Engineer: The target is a PilZ domain-containing protein from Geobacteraceae: MHGKKRSDQRFTLLSKGRMDINGAHYNCLVDNISTIGALIEVTASEQKHISVGETGILNTVLLSPVKFLCKVVRINLNQVGLQFVGN

The starting binder is a nanobody: EVQLLESGGGLVQPGGSLRLSCAASGRTSSDFIMGWFRQAPGKGREFVATIIESFRRTYYGDSVKGRFTISRDNSKNTAYLQMNSLRAEDTAVYYCAADDWKPRPINEPSGYDYWGQGTQVTVSS

The two are predicted to dock like this:
């Protein structure tokens, strides 16, 4: 992929979300989002229960309520990187 | 049900300071979010500040960042807005807002289900 501002650009999103993984629900903050993924924050107690490689659903609001099927691809302190699983 | 009661509004000179309080009563939780919006005559509600204690996060509107500070006293379930270096453009009705954590925007009125009746702040010489 060559560097592109349009398709890979992250937008700062000051939004609350909920991450659903394996039947557990995690309140989260959505720090930024793009067409291919999102950066969220969880609490320290919630972070202990989330692992790289897990698949889940991110619920948030853009122009309207949206759900994203996603895979946890990195965790750094309370920050969780999500990659959207495309169709 | 949650009820919000604002206090601390008033008349203040430019460059002065004022502290607003918002006491929340009724059903609350650790995920309960409190914030402030303001509405000047002829304008819509503008985001001022929000505190999300469970994430140890505060958010500020661009026009007030560096001058206003939001804080919360959990034992009293009360949010505070310390307003310093006040300007004429800060004149508005200030509304306390709260939410029980729904996947909604932090900086938009649509992100909050509960609202106080407002307190007037007037900055005038």
């Amino acid at each position: 992929m060559h560097g592109k501002k349009r398709s890979d650009q992250r937008f700062t999103l000051l939004s609350k979300g909920r991450m659903d993984i394996n039947g557990a629900h995690y309140n989260c903050l959505v720090d930024n989002i793009s067409t291919i993924g999102a950066l969220i924050e969880v609490t320290a107690s919630e972070q202990k229960h989330i692992s790289v490689g897990e698949t889940g659903i991110l619920n948030t609001v853009l122009l309207s309520p949206v759900k994203f099927l996603c895979k946890v691809v990195r965790i750094n302190l309370n920050q969780v990187g999500l990659q959207f699983v495309g169709n | 049900e949650v009820q919000l009661l604002e206090s601390g509004g008033g008349l203040v000179q430019p460059g002065g300071s004022l502290r607003l309080s918002c006491a929340a009563s009724g059903r609350t939780s650790s995920d309960f979010i409190m914030g402030w919006f303001r509405q000047a005559p002829g304008k819509g509600r503008e985001f001022v500040a929000t505190i999300i204690e469970s994430f140890r996060r505060t958010y500020y509107g661009d026009s007030v960042k560096g001058r206003f500070t939001i804080s919360r006293d959990n034992s009293k379930n009360t949010a505070y807005l310390q307003m310093n270096s006040l300007r004429a453009e800060d004149t508005a009705v200030y509304y306390c807002a709260a939410d029980d954590w729904k996947p909604r925007p932090i900086n938009e009125p649509s992100g909050y289900d509960y609202w106080g009746q407002g307190t007037q702040v007037t900055v005038s010489s």

How does it sit?

Analyst: Its CDR3 runs along target residues L14 to G17, with binder D99 pairing with target K16. CDR2 covers the target's L29 and E41 to T43, while CDR1 reaches target N27 and K16. Numbering is sequential along each chain. All structures and binding outcomes here are predictions from modeled interfaces, not measurements.

Engineer: The first swap is I33Y, in CDR1, where isoleucine packs against target K16. What happens?

Analyst: It is predicted to impair binding. Tyrosine keeps that contact and adds a hydrogen bond, but binder R104 loses its backbone bond to target S15. The ring may crowd the site.

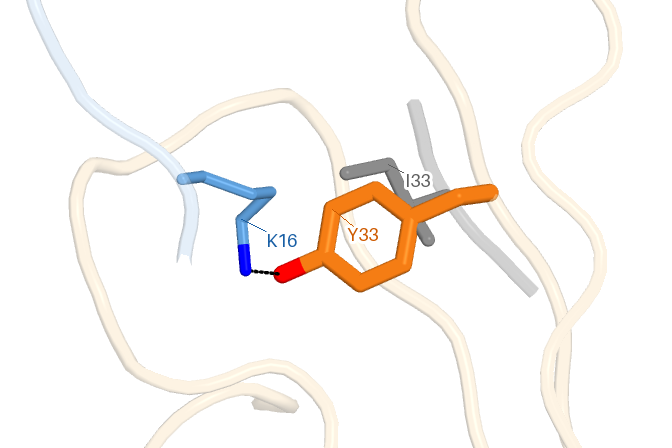
I33Y beside target K16, with the old side chain gray, the new one orange and target residues blue. In every panel, a dashed line is a polar contact in that particular model; the description keeps to bonds found in a majority of the models.

Engineer: And P105E? That CDR3 proline rests on target V61.

Analyst: Predicted binding holds steady. Glutamate also rests on V61, so proline seems dispensable. The bond to target S15 disappears here too, suggesting that this loss alone costs little.

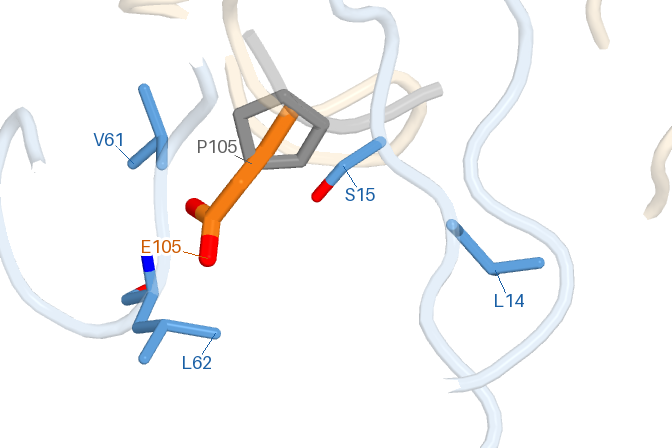
P105E with target L14, S15, V61 and L62.

Engineer: Next is I106T. This CDR3 isoleucine lies against target L14, S15 and K16, bonding backbone to backbone with L14.

Analyst: The variant is predicted to bind more weakly. Threonine keeps the backbone bond and adds another to L14, but packs only against K16. The polar gain probably cannot replace the lost nonpolar coverage.

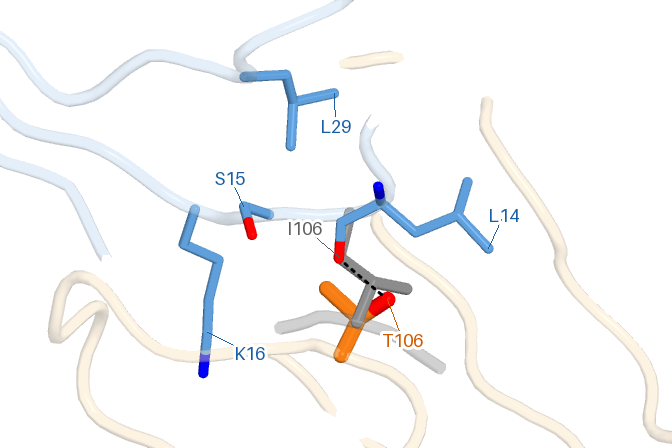
I106T with target L14, S15, K16 and L29.

Engineer: What about R57K, in CDR2? Arginine touches target L29 and forms a salt bridge with target E41.

Analyst: Predicted binding is essentially unchanged. Lysine leaves L29 but keeps the bridge, so the positive charge may be what matters.

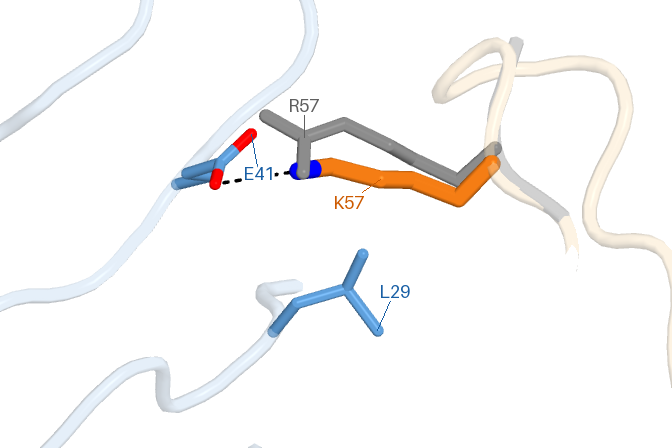
R57K with target L29 and E41.

Engineer: D99N changes the CDR3 aspartate that pairs with target K16.

Analyst: That is predicted to diminish binding. Asparagine is similar in size but neutral, and only grazes K16, which points to the lost salt bridge.

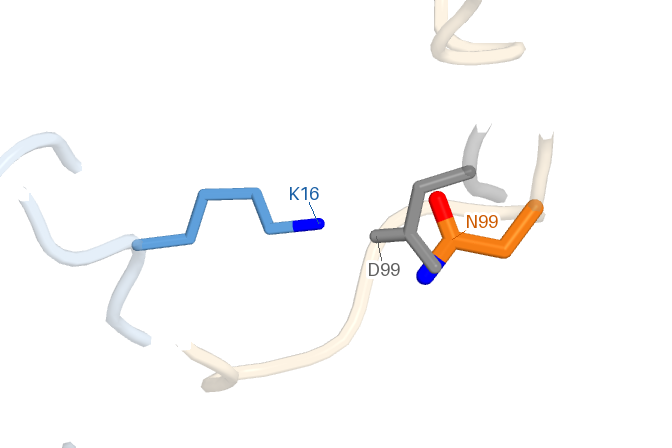
D99N beside target K16.

Engineer: Now F55V/K102R/P105T. In CDR2, F55 covers target C28, L29 and E41 to T43. In CDR3, K102 brushes target K16 and P105 meets target V61.

Analyst: The combination is predicted to impair binding severely, and the model finds no reliable placement. Shrinking F55 could contribute, but this round cannot separate the swaps.

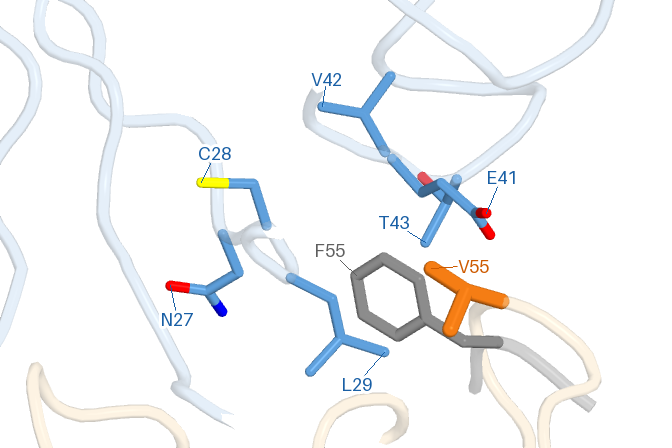
F55V with target N27, C28, L29, E41, V42 and T43.

Engineer: How about R57S/W101I/G111S? R57 pairs with target E41. In CDR3, W101 lies across target K16 and N27 to L29 and bonds to the G17 backbone, while G111's backbone bonds to K16.

Analyst: This is predicted to bind far more weakly, with no dependable docking. A charge, a broad ring and a flexible glycine all go together, so the blame cannot be assigned.

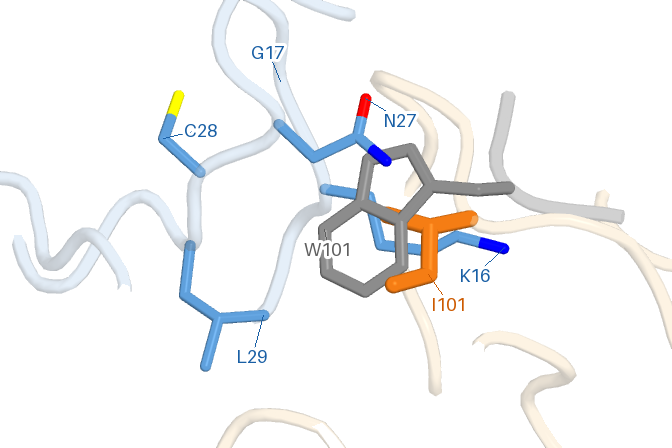
W101I, laid onto the earlier design's pose, with target K16, G17, N27, C28 and L29.

Engineer: Then R104Y, in CDR3. The arginine's backbone bonds to target S15 and K16.

Analyst: It is predicted to improve binding and becomes the baseline. Tyrosine preserves those bonds and adds packing against target V61, while binder K102 gains a backbone bond to K16. Some neighboring packing is lost, but a ring probably suits nonpolar V61 better than a charged side chain.

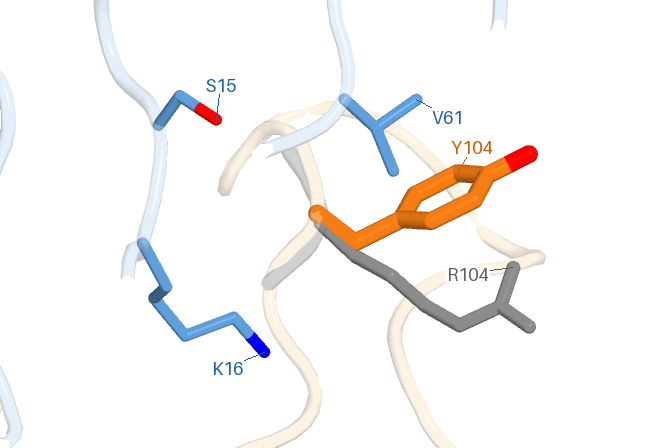
R104Y with target S15, K16 and V61.

Engineer: On that baseline, what does I33K do to the isoleucine's contact with target K16?

Analyst: It is predicted to diminish binding sharply. Lysine still packs there, but brings its positive charge close to K16's. Repulsion likely outweighs the contacts gained elsewhere.

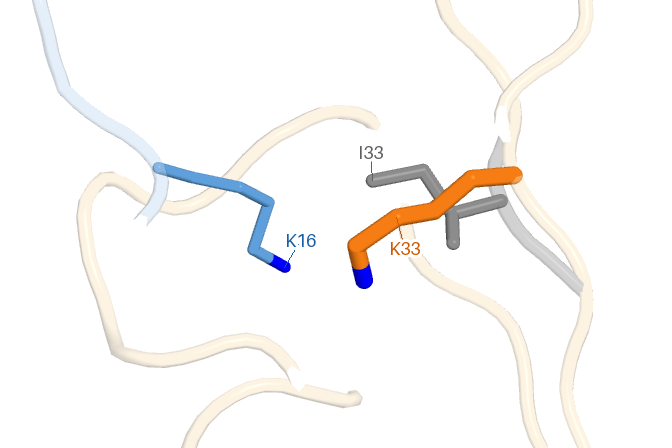
I33K beside target K16.

Engineer: Consider F55E/D99E/P105L. These residues hold the target's L29 and V42 patch, K16 and V61, respectively.

Analyst: The trio is predicted to bind much more weakly, and its position is unresolved. Glutamate at 55 would face nonpolar residues and acidic target E41, a plausible mismatch, though the other swaps may contribute.

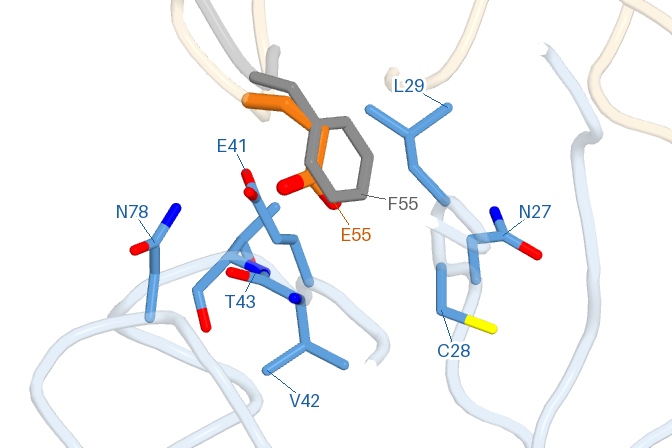
F55E with target N27, C28, L29, E41, V42, T43 and N78.

Engineer: And S54K? This CDR2 serine only skims target T43.

Analyst: That swap is predicted to boost binding and joins R104Y in the baseline. Lysine packs against T43, bonds to the backbone of target N27 and forms a salt bridge with E46 on a target helix. Its length and charge seem to recruit partners beyond serine's reach.

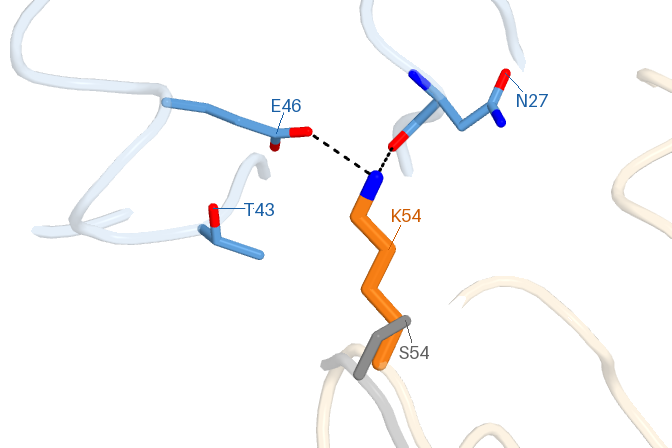
S54K with target N27, T43 and E46.

Engineer: What of N107T? In this baseline, that CDR3 asparagine has no consistent target contact.

Analyst: Predicted binding stays about level, so the swap is not kept. Threonine finds no lasting partner either, and binder P103's loss of a backbone bond to target V61 appears to matter little.

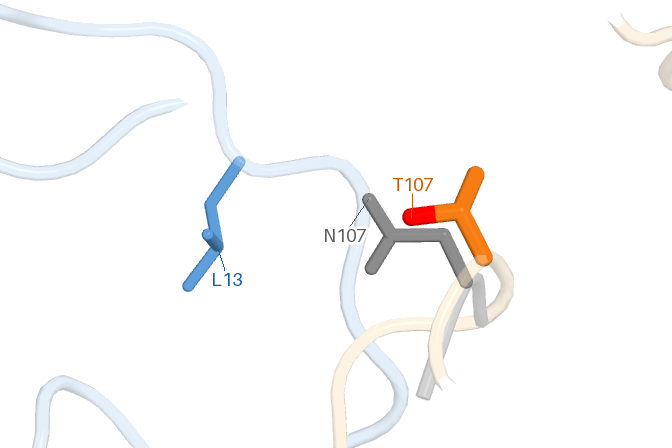
N107T near target L13.

Engineer: Next, W101S. Tryptophan covers target K16 and N27 to L29, with hydrogen bonds to G17, C28 and R18.

Analyst: It is predicted to impair binding greatly. Serine retains only contact with N27. It is probably too small to span these neighboring target strands as the indole ring does.

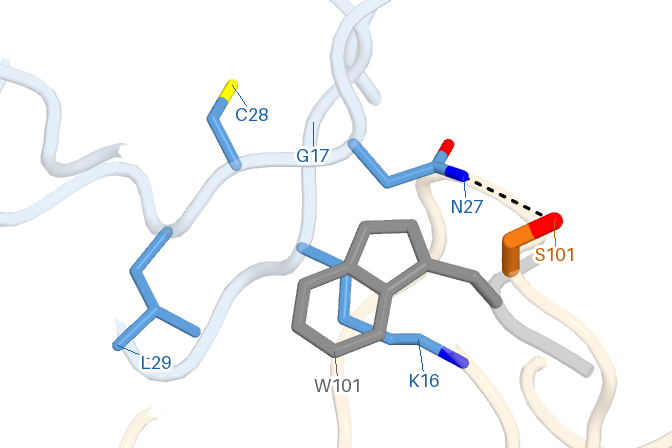
W101S with target K16, G17, N27, C28 and L29.

Engineer: How does F55L fare? The ring sits on target C28, L29 and E41 to T43.

Analyst: Predicted binding is about the same. Leucine keeps E41 to T43, while binder I52 and Y59 move onto L29. That may offset the lost packing and the bonds lost to target N27 and G17. The baseline keeps phenylalanine.

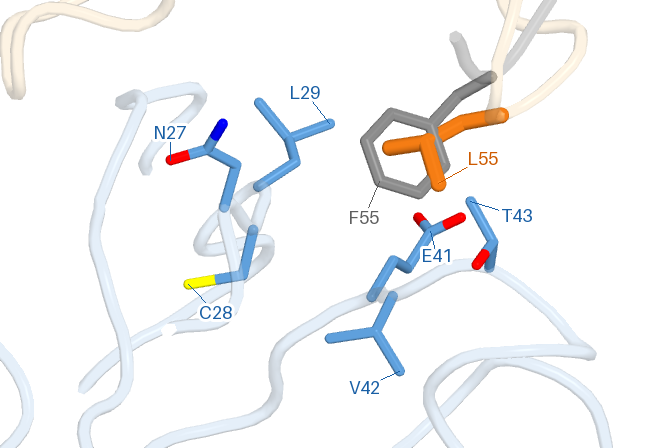
F55L with target N27, C28, L29, E41, V42 and T43.

Engineer: And F55V alone, against that same patch?

Analyst: This one is predicted to bind more weakly. Valine reaches only target E41 and V42, and binder W101 loses its bonds to target G17 and C28. Given leucine's result, the site seems to need nonpolar bulk more than an aromatic ring.

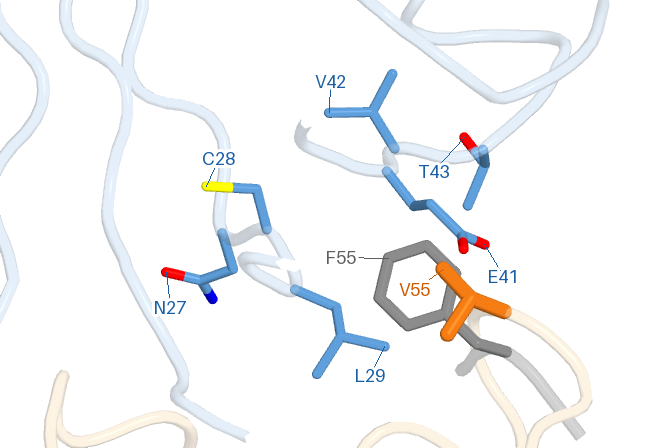
F55V with target N27, C28, L29, E41, V42 and T43.

Engineer: Now I33V/P103D/P105A. I33 touches target K16, and P105 target V61. P103, in CDR3, rests on target G17 and bonds backbone to backbone with V61.

Analyst: Together they are predicted to boost binding greatly, and all enter the baseline. V33 and A105 make only glancing contact, D103's backbone bonds to target K16, and binder Y104 now packs against K16 too. Removing the prolines may let the loop settle differently, but the contacts do not fully explain the gain, and no single swap can be credited.

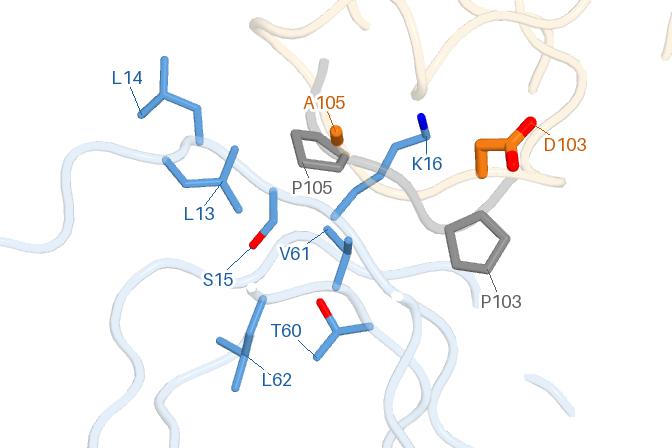
P103D and P105A with target L13, L14, S15, K16, T60, V61 and L62.

Engineer: What about D99W? The aspartate still pairs with target K16.

Analyst: It is predicted to diminish binding drastically, leaving no trustworthy arrangement. Tryptophan removes the charge, as asparagine does, and its bulk probably adds crowding.

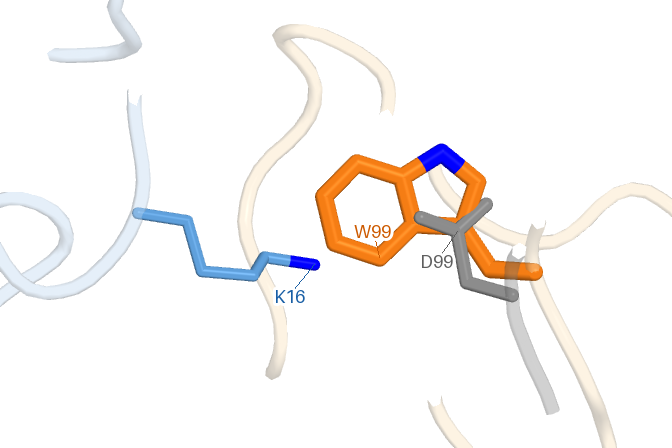
D99W beside target K16.

Engineer: Then W101T, where the ring now covers target K16, N27 and C28 and bonds to G17's backbone.

Analyst: The variant is predicted to bind far more weakly, without a settled pose. As with serine, a small polar side chain apparently cannot replace that broad surface.

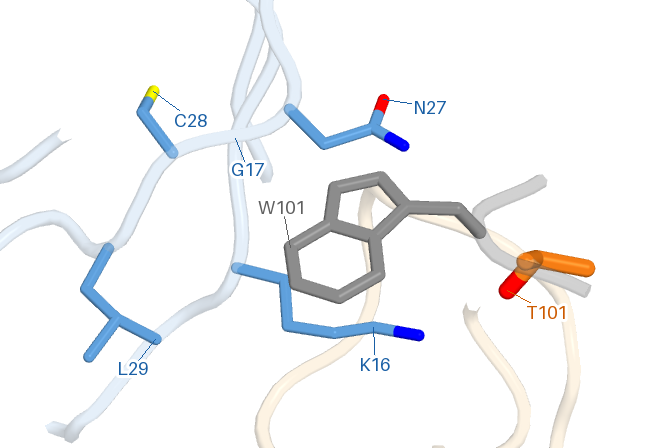
W101T with target K16, G17, N27, C28 and L29.

Engineer: And K54R/D99K/Y104E? K54 reaches target N27, T43 and E46, and D99 pairs with target K16. Y104 now spreads over target K16 to R18 and N59 to V61.

Analyst: These are predicted to impair binding heavily, and no convincing complex emerges. Reversing the charge beside K16 and removing the tyrosine ring are both plausible causes, but neither is isolated.

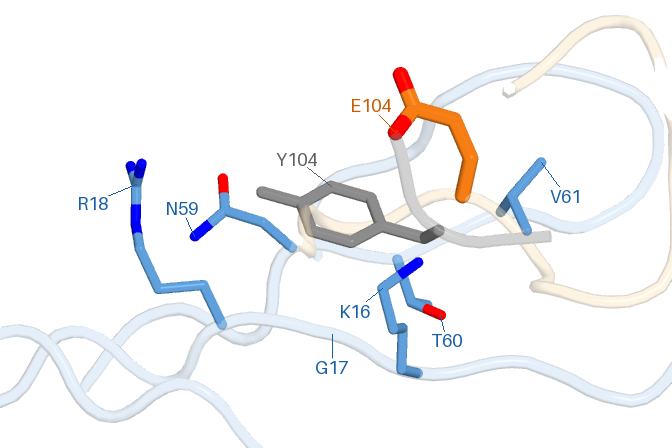
Y104E, laid onto the earlier design's pose, with target K16, G17, R18, N59, T60 and V61.

Engineer: Which design comes out best overall?

Analyst: The one carrying I33V/S54K/P103D/R104Y/P105A. It has a confidently modeled interface and is predicted to bind far more tightly than the start.

Its sequence is: EVQLLESGGGLVQPGGSLRLSCAASGRTSSDFVMGWFRQAPGKGREFVATIIEKFRRTYYGDSVKGRFTISRDNSKNTAYLQMNSLRAEDTAVYYCAADDWKDYAINEPSGYDYWGQGTQVTVSS

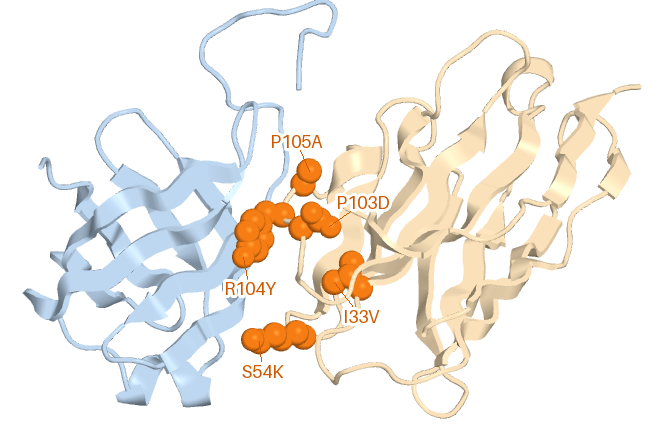
The whole final complex, with the target pale blue, the binder pale orange and side chains that differ from the start as orange spheres.

Engineer: So what does this target want from a binder?

Analyst: The predictions favor building around target K16, with aspartate at binder 99 to pair with it and tryptophan at 101 spanning to target N27 and C28. They favor tyrosine at 104 against target V61, and isoleucine at 106 along target L14 to K16. The best design also has valine at 33, aspartate at 103 and alanine at 105, supported only as a set.

In CDR2, they favor lysine at 54 for target E46, arginine or lysine at 57 for target E41, and phenylalanine or leucine at 55 over target E41 to T43. They argue against a positive charge or large ring at 33, losing the acid at 99, shrinking 55 to valine, and small polar residues at 101 or 106.